Antibody replacements against ribosomal protein L22 like 1

A protein surface rich in charged side chains is already well served by water. To occupy it, a binder has to repay the cost of displacing that water, by pairing charges, supplying hydrogen bonds or covering exposed nonpolar groups. That was the problem posed by this largely acidic, loop-rich site on ribosomal protein L22 like 1, from Boreoeutheria.

Target sequence: MAPQKDKKPKKSTWKFNLDFTHPIEDGIFDSGNFEQFLREKVKVNGKTGNLGNVVHIECFKNKITVVSEKQFSKRYLKYLTKKYLKKNNLRDWLRVVASDKETYELRYFQISQDEDGSESED

The binder was an antibody Fv, made of heavy-chain (HC) and light-chain (LC) variable domains.

Starting design: VH: QVQLVQSGAEVKKPGSSVKVSCKASGGSILVPSLSWVRQAPGQGLEWMGWIAPILGKTNYAQKFQGRVIITADESSNTAYMELNSLKSEDTAVYYCAKKRYYYDRDNGKYIYRELEIWGQGTMVTVSS VL: DIVLTQTPLSLPVSLGDQASISCRSSQSLLDSDGVNKLHWYLQKPGQSPKLLIYKASNRVSGVPDRFSGSGSGTDFTLKISRVEAEDLGVYFCSQNLEAPQYTFGAGTKLELK

Modelled complex:
Amino acid sequence: MAPQKDKKPKKSTWKFNLDFTHPIEDGIFDSGNFEQFLREKVKVNGKTGNLGNVVHIECFKNKITVVSEKQFSKRYLKYLTKKYLKKNNLRDWLRVVASDKETYELRYFQISQDEDGSESED
Amino acid sequence: QVQLVQSGAEVKKPGSSVKVSCKASGGSILVPSLSWVRQAPGQGLEWMGWIAPILGKTNYAQKFQGRVIITADESSNTAYMELNSLKSEDTAVYYCAKKRYYYDRDNGKYIYRELEIWGQGTMVTVSS
Amino acid sequence: DIVLTQTPLSLPVSLGDQASISCRSSQSLLDSDGVNKLHWYLQKPGQSPKLLIYKASNRVSGVPDRFSGSGSGTDFTLKISRVEAEDLGVYFCSQNLEAPQYTFGAGTKLELK
Repeated sequence: MAPQKDKKPKKSTWKFNLDFTHPIEDGIFDSGNFEQFLREKVKVNGKTGNLGNVVHIECFKNKITVVSEKQFSKRYLKYLTKKYLKKNNLRDWLRVVASDKETYELRYFQISQDEDGSESED
Repeated sequence: QVQLVQSGAEVKKPGSSVKVSCKASGGSILVPSLSWVRQAPGQGLEWMGWIAPILGKTNYAQKFQGRVIITADESSNTAYMELNSLKSEDTAVYYCAKKRYYYDRDNGKYIYRELEIWGQGTMVTVSS
Repeated sequence: DIVLTQTPLSLPVSLGDQASISCRSSQSLLDSDGVNKLHWYLQKPGQSPKLLIYKASNRVSGVPDRFSGSGSGTDFTLKISRVEAEDLGVYFCSQNLEAPQYTFGAGTKLELK
């Protein structure tokens, strides 16, 4: 019999995604350049450039996943992404929009909406 | 709705250049990007290249590398394709084309379709 | 370069026939996001190409349901269940797996017998 209860794991891993499928398909977003930006700008213990084994950035064709062993908020990913978009003159064209609890998506704004695909009128 | 209107037909001599315009209305020429596609008489479609004006990026098919220049002008809302050192085999209809993007209210998401907005085409005839 | 091979190049039909057009790719068009980057266009004489099917099987709004796209990887098919006069023209498949570059098939001319 177990004489002591195992301590429940505290949440010690934070995982968030940025999806840029559409900007990549259009060729206007550079995922490699964004990955490098994140590696340079993410702060660990108040310092940039110090990811070590604490923050893992995984770059896929259509998304980036950030996994952190230190506290890392979804809003922090949004902040860094907006900073990147501003630095690269994309802020007027792309928005960072939540698509689920762990994921942001890059969407265009100022793209004309086409009524031929809208089947819902509430 | 975005519409693309191209410049009129041109007749050119071999060795010269042509510059075809593509003006957008109902939307921006800059966003997200624009492709040029040509079609020789009785033949299939051939992608020539593309511009993403916001990034200052172009990409050209290898066949046209060094002869084609694609540009965009925000103030006139117009894109251009210039093809240099014309040959008789460059006789074709030249199209500009853009992807269509719309909001799907039933699923609460944006749908990106492929090259769906096409200019009317510009016939360029290269003859001696 | 990704080569698309369409068969047949000419498809004579009678109105009301079923038509089937094949597009074979020199390499898989199934992208890392699980989406096949193959598309179908119809071009009628004197007109710009018209997108019918995108991402293998998605019909553009307003395209009749007699059109269907299927396939994955390297082999794709466009079917017309009952050909009507307005369906006559040249059908192209197209791919953009390595955006922003596109390639097109040579076309299939759907014409009356």

Every structure and binding effect described here was computed, and none was measured. Residues are numbered sequentially along each chain, without an antibody numbering scheme, and binder residues are marked HC or LC. Each mutant was made from the best design so far and compared with it. At first that was the starting design, which had no reliable predicted placement on the target.

(1) The binder was altered by HC S33I, in CDR-H1, and its predicted grip on the target stayed about as it was. The replacement exchanged a small hydroxyl side chain for a branched hydrocarbon. Neither version settled convincingly on the target, so there were no contacts to compare, and HC Ser33 remained.

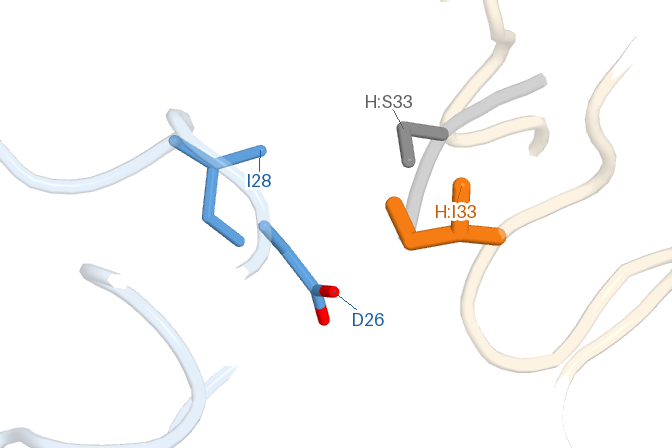
HC S33I near target Asp26 and Ile28, with the old side chain gray, the new one orange and target residues blue. Here and below, any dashes link polar atoms that lie close in one sampled model; a bond that most other predictions lack is treated as absent in the text.

(2) With HC S33T, predicted affinity roughly matched that of the starting design. Threonine kept the hydroxyl and added a methyl group, but the complex was still poorly defined. Neither polar nor nonpolar branching had helped here, and the serine stayed.

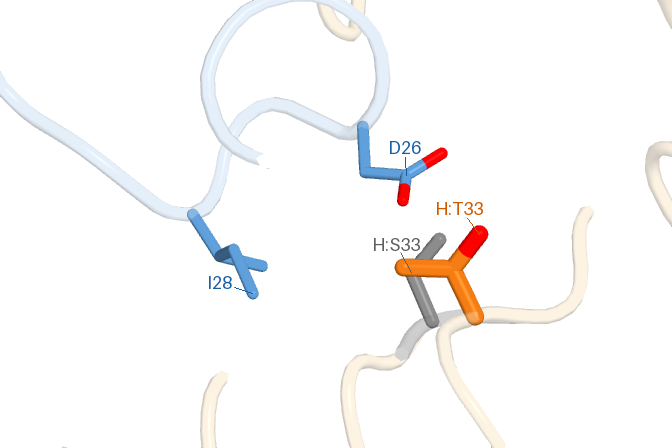
HC S33T near target Asp26 and Ile28.

(3) HC I54Y, in CDR-H2, was estimated to leave binding essentially unchanged. HC Ile54 had no dependable placement, whereas the tyrosine lay against target Asn89 and Trp93 and hydrogen-bonded to the Asn89 backbone. Its ring and hydroxyl suited such partners, but plausible local contacts did not add up to a better design, and it was not kept.

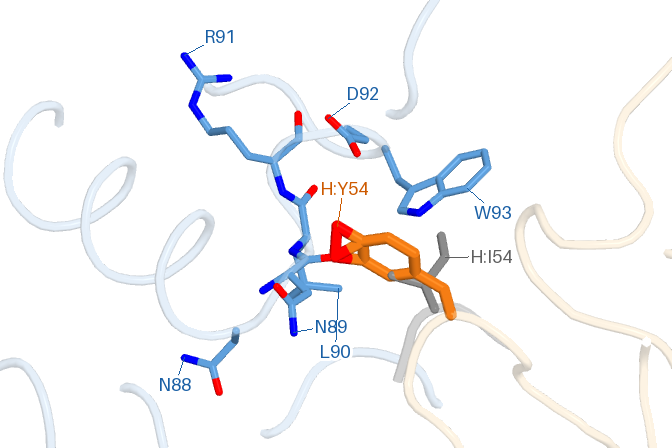
HC I54Y beside the target stretch from Asn88 to Trp93.

(4) The HC K99G mutant, in CDR-H3, was predicted to associate less readily than the starting design. Neither had a trustworthy binding geometry, so contacts could not explain the loss. Removing a positive charge may have been costly against an acidic site, or glycine may have loosened the base of the loop. HC Lys99 was retained.

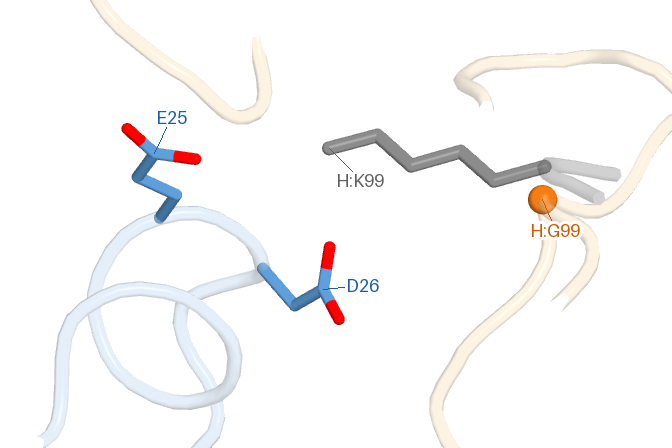
HC K99G near target Glu25 and Asp26.

(5) In this binder, HC R100T did not appreciably alter predicted binding. It removed the next positive charge along CDR-H3, again with no settled complex before or after. The result therefore said little about what the arginine could do once docked, and HC Arg100 stayed.

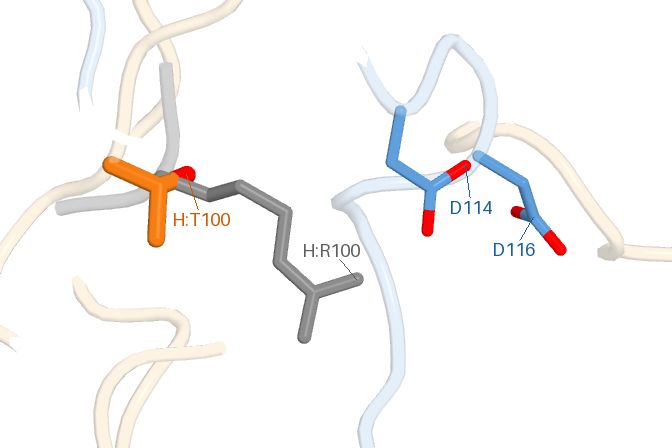
HC R100T near target Asp114 and Asp116.

(6) Against the starting design, HC Y103T was predicted to make a far better binder. The Fv now had a defined placement, yet the new CDR-H3 threonine only grazed target Gln110, too little to explain so large a gain. Perhaps the tyrosine ring had obstructed docking or favored an unsuitable loop shape. This mutant became the best design so far.

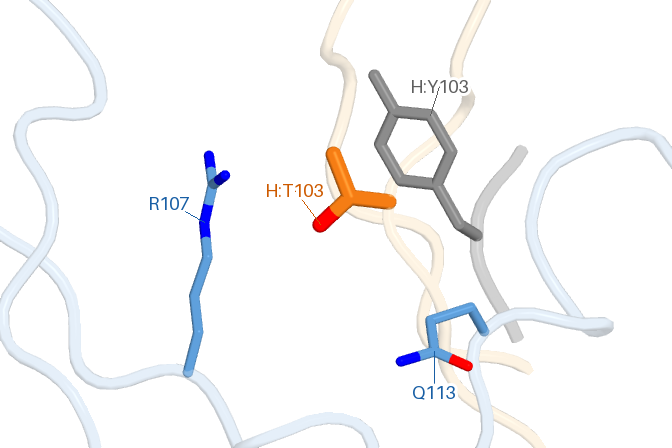
HC Y103T near target Arg107 and Gln113.

(7) CDR-H2 was altered by HC L55G, and the modelled grip stayed much the same. HC Leu55 had rested against target Ile28, which glycine scarcely reached. The leucine's nonpolar contact apparently brought little net benefit, but removing it brought none either, so the replacement was dropped.

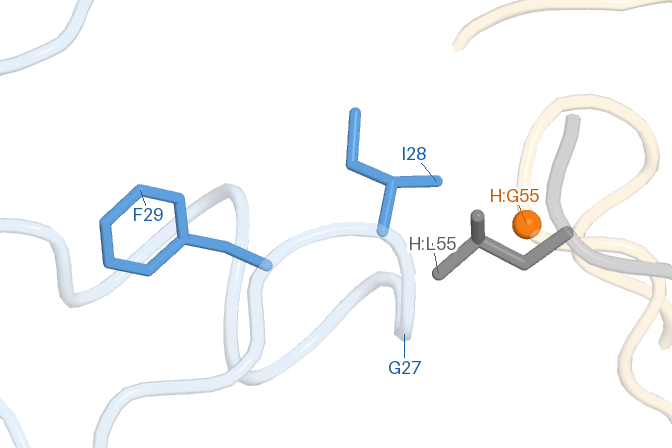
HC L55G near target Gly27, Ile28 and Phe29.

(8) For HC L30F, in CDR-H1, computed affinity was about level with the best design so far. Leucine and phenylalanine both lay against target Trp93. Either hydrophobic side chain seemed able to cover the indole, with no evident bonus for an aromatic ring, and HC Leu30 stayed.

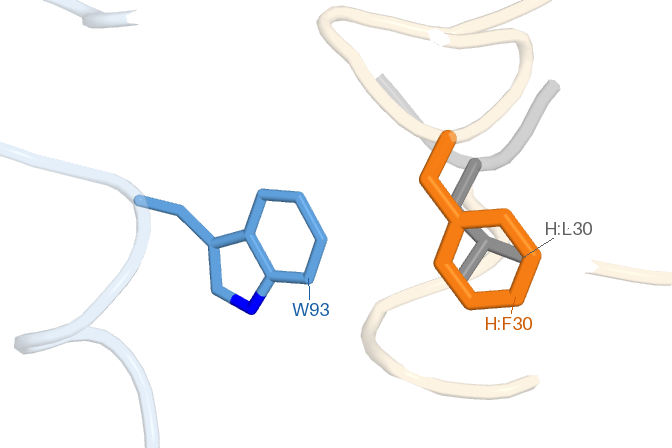
HC L30F beside target Trp93.

(9) HC L55K was estimated to boost binding. Like the leucine, the lysine leaned on target Ile28, while the contact between LC Ala99 and target Glu25 was lost. These changes alone did not explain the gain. Since glycine had been neutral, the benefit probably came from something lysine added, such as a positive, hydrogen-bonding tip on a chain long enough to pack. It was carried forward alongside HC Thr103.

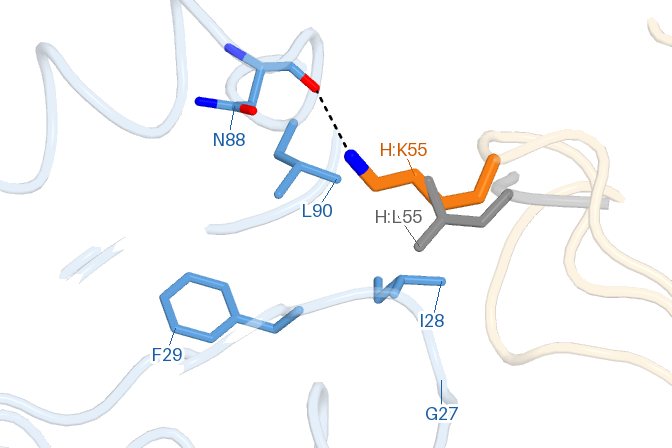
HC L55K among target Gly27, Ile28, Phe29, Asn88 and Leu90.

(10) The HC I54L mutant was predicted to associate more readily than the best design so far. Isoleucine had touched target Leu90 and Trp93, whereas leucine touched Ile28 and Trp93. Elsewhere, LC Ala99 regained target Glu25, HC Lys57 lost its hydrogen bond to the target Gly27 backbone, and HC Tyr110 left target His22. The two side chains are isomers, so moving the branch point presumably improved the fit to this hydrophobic patch. HC Leu54 was kept.

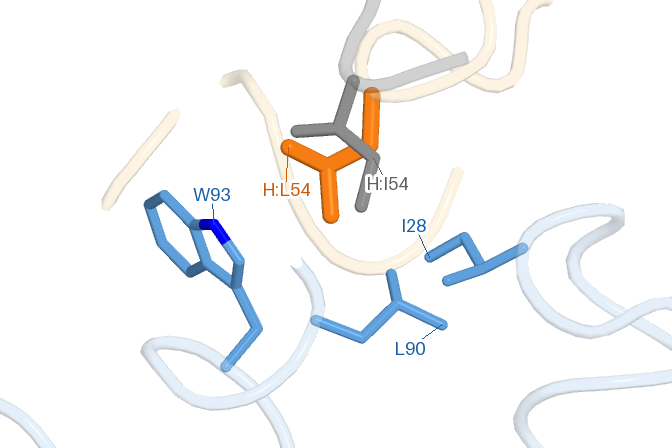
HC I54L among target Ile28, Leu90 and Trp93.

(11) LC A99P, in CDR-L3, made no real difference to predicted binding. Proline sat against target Glu25 as alanine had. HC Tyr110 recovered its contact with target His22, and LC Asp31 no longer lay close to the like charge of Glu25. Both changes looked favorable but yielded no net gain, so LC Ala99 remained.

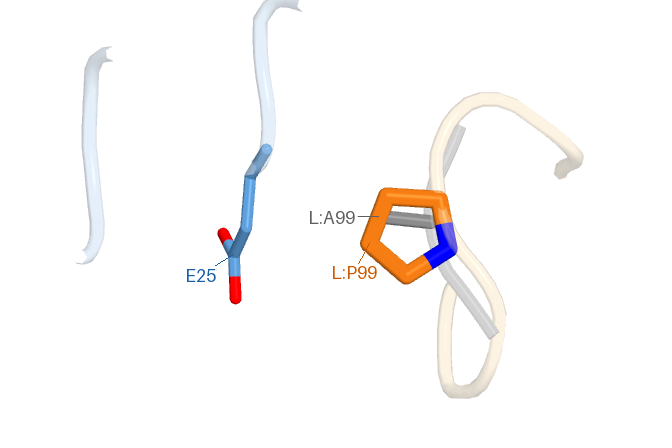
LC A99P beside target Glu25.

(12) Against the best design so far, HC N107S was expected to give an essentially unchanged binder. Neither asparagine nor serine at this CDR-H3 position held a lasting contact with the target. A swap between small polar residues probably had little to act on, and it was not adopted.

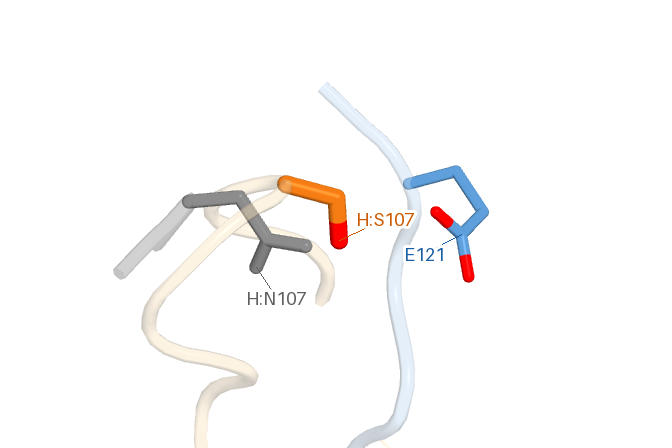
HC N107S with target Glu121.

(13) The binder was altered by LC S32T, in CDR-L1, and its computed grip was about as before. Both residues rested on target Phe60. The extra methyl group was accommodated but seemed to add nothing useful against the ring, so LC Ser32 stayed.

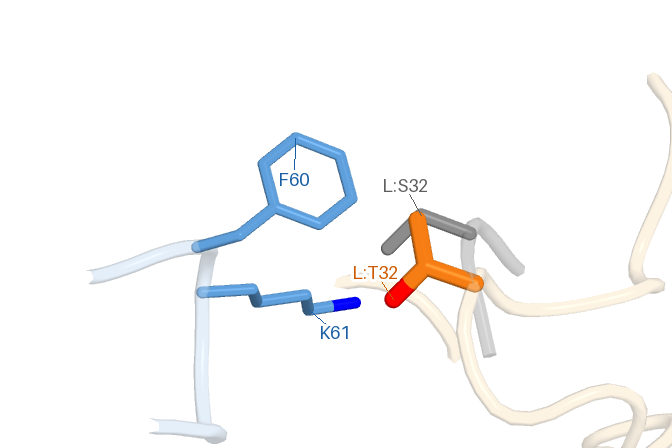
LC S32T beside target Phe60 and Lys61.

(14) With HC L54M, predicted affinity fell below that of the best design so far. Methionine still touched target Ile28 and Trp93, but the binder shifted on the target. HC Lys55 lost a hydrogen bond it had been making to the target Asn88 backbone, and LC Ser32 left target Phe60, although HC Tyr110 gained target His22. As with isoleucine, hydrophobicity alone seemed insufficient, and the longer, unbranched chain may have seated the loop differently. HC Leu54 was retained.

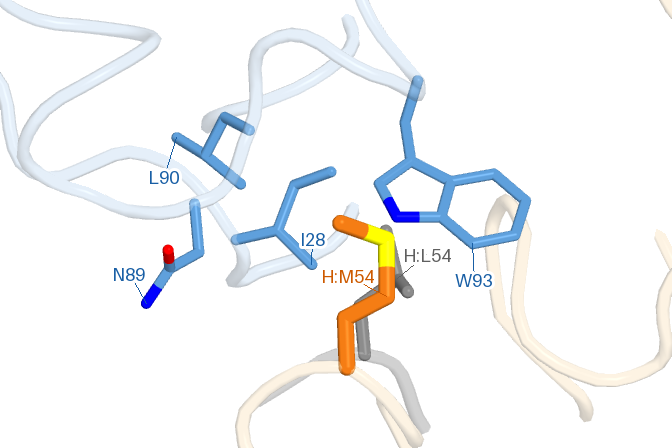
HC L54M among target Ile28, Asn89, Leu90 and Trp93.

(15) HC A52K, in CDR-H2, was estimated to diminish binding severely. HC Ala52 had fitted against target Gly27, and with lysine the complex no longer had a reliable placement. Glycine lets a partner approach the backbone closely, so there was probably no room for a long, charged side chain, even with acidic residues nearby. The alanine stayed.

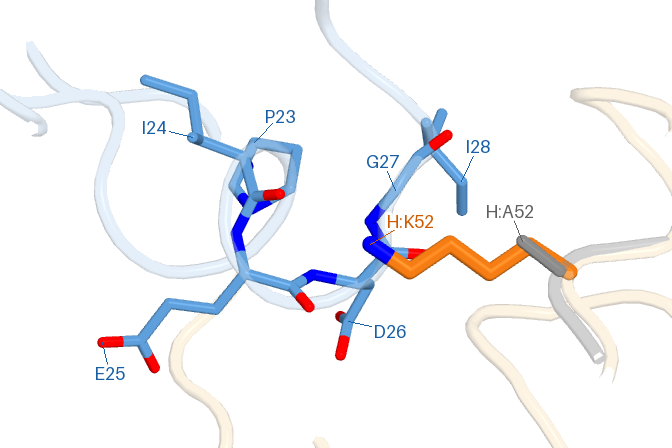
HC A52K, laid onto the earlier design's pose, near target residues Pro23 to Ile28.

(16) The HC Y110E mutant, in CDR-H3, was predicted to associate less readily than the best design so far. The tyrosine had lain against target Arg107 and hydrogen-bonded to the backbone of target Tyr108. Glutamate kept the Arg107 contact but lost that bond and brought its charge close to target Glu105. HC Pro32 also lost its packing on Tyr108. Repulsion and lost contacts probably outweighed a new salt bridge between HC Lys99 and target Glu25, and HC Tyr110 was retained.

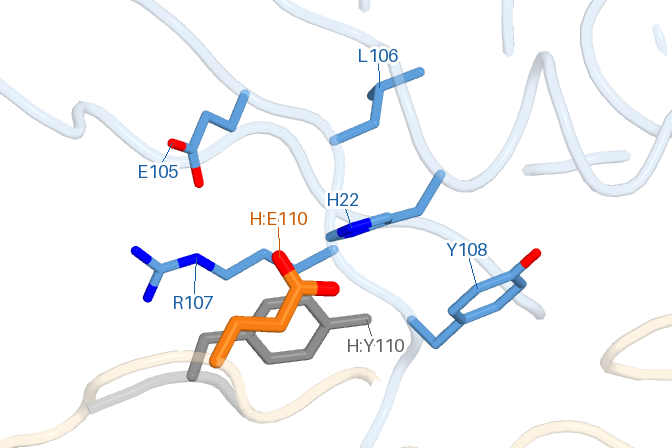
HC Y110E near target His22, Glu105, Arg107 and Tyr108.

(17) HC D104Y, also in CDR-H3, left predicted binding about the same. The aspartate had sat near the like charge of target Glu121, whereas tyrosine lay along target Asp116, Gly117 and Glu119. Trading repulsion for packing gave no clear advantage, possibly because this acidic tail was flexible and well solvated. The replacement was not kept.

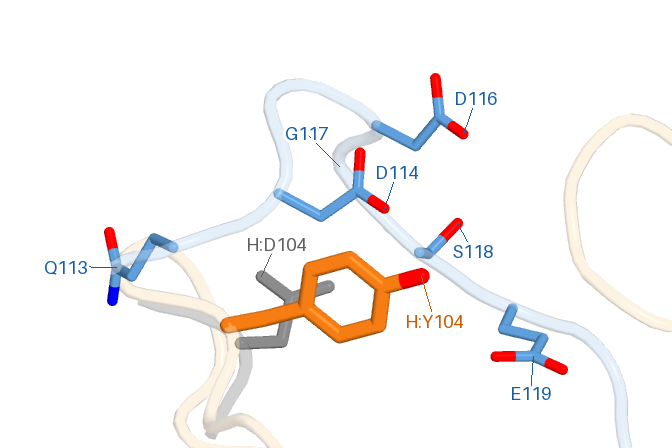
HC D104Y, with the old binder laid onto the new pose, near target Asp114, Asp116, Gly117 and Glu119.

The overall best design was the mutant from step 10, which carried HC Y103T, L55K and I54L with an unchanged LC. It was predicted to bind far better than the starting design, although its modelled interface was only moderately certain.

Final design: VH: QVQLVQSGAEVKKPGSSVKVSCKASGGSILVPSLSWVRQAPGQGLEWMGWIAPLKGKTNYAQKFQGRVIITADESSNTAYMELNSLKSEDTAVYYCAKKRYYTDRDNGKYIYRELEIWGQGTMVTVSS VL: DIVLTQTPLSLPVSLGDQASISCRSSQSLLDSDGVNKLHWYLQKPGQSPKLLIYKASNRVSGVPDRFSGSGSGTDFTLKISRVEAEDLGVYFCSQNLEAPQYTFGAGTKLELK

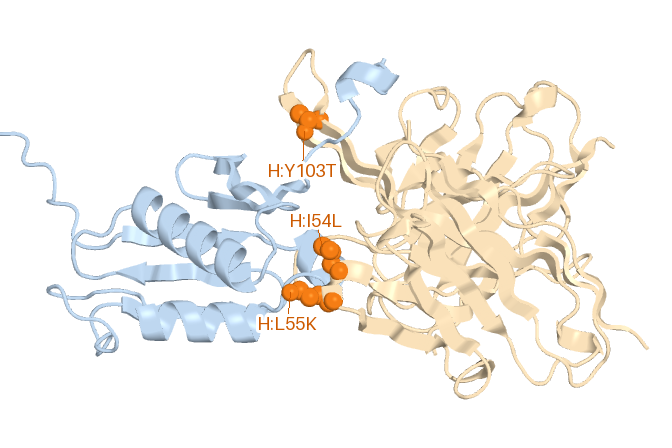
The whole final complex, with the target pale blue, the binder pale orange and side chains that differ from the start as orange spheres.

The predictions favored a well-fitted nonpolar cover over target Ile28, Leu90 and Trp93. Leucine did best at HC 54, and leucine or phenylalanine served at HC 30. Lysine was preferred at HC 55, where in the final model it packed on Ile28 and Leu90 and hydrogen-bonded to the target Asn88 backbone. The close approach to target Gly27 appeared to need a small residue such as HC Ala52. In CDR-H3, threonine was strongly preferred to tyrosine at HC 103, while tyrosine at HC 110 suited target Arg107 and Tyr108.

Around these contacts, the final model paired the target's acids with basic side chains: Asp26 with HC Lys99, Glu119 with HC Arg100, Asp114 with HC Arg105 and Glu25 with LC Lys37. These pairings were not individually tested in the docked design, so they are weaker guidance. The predictions argued against a long, charged side chain at HC 52, methionine at HC 54, glycine at HC 99 and an acid at HC 110, next to target Glu105.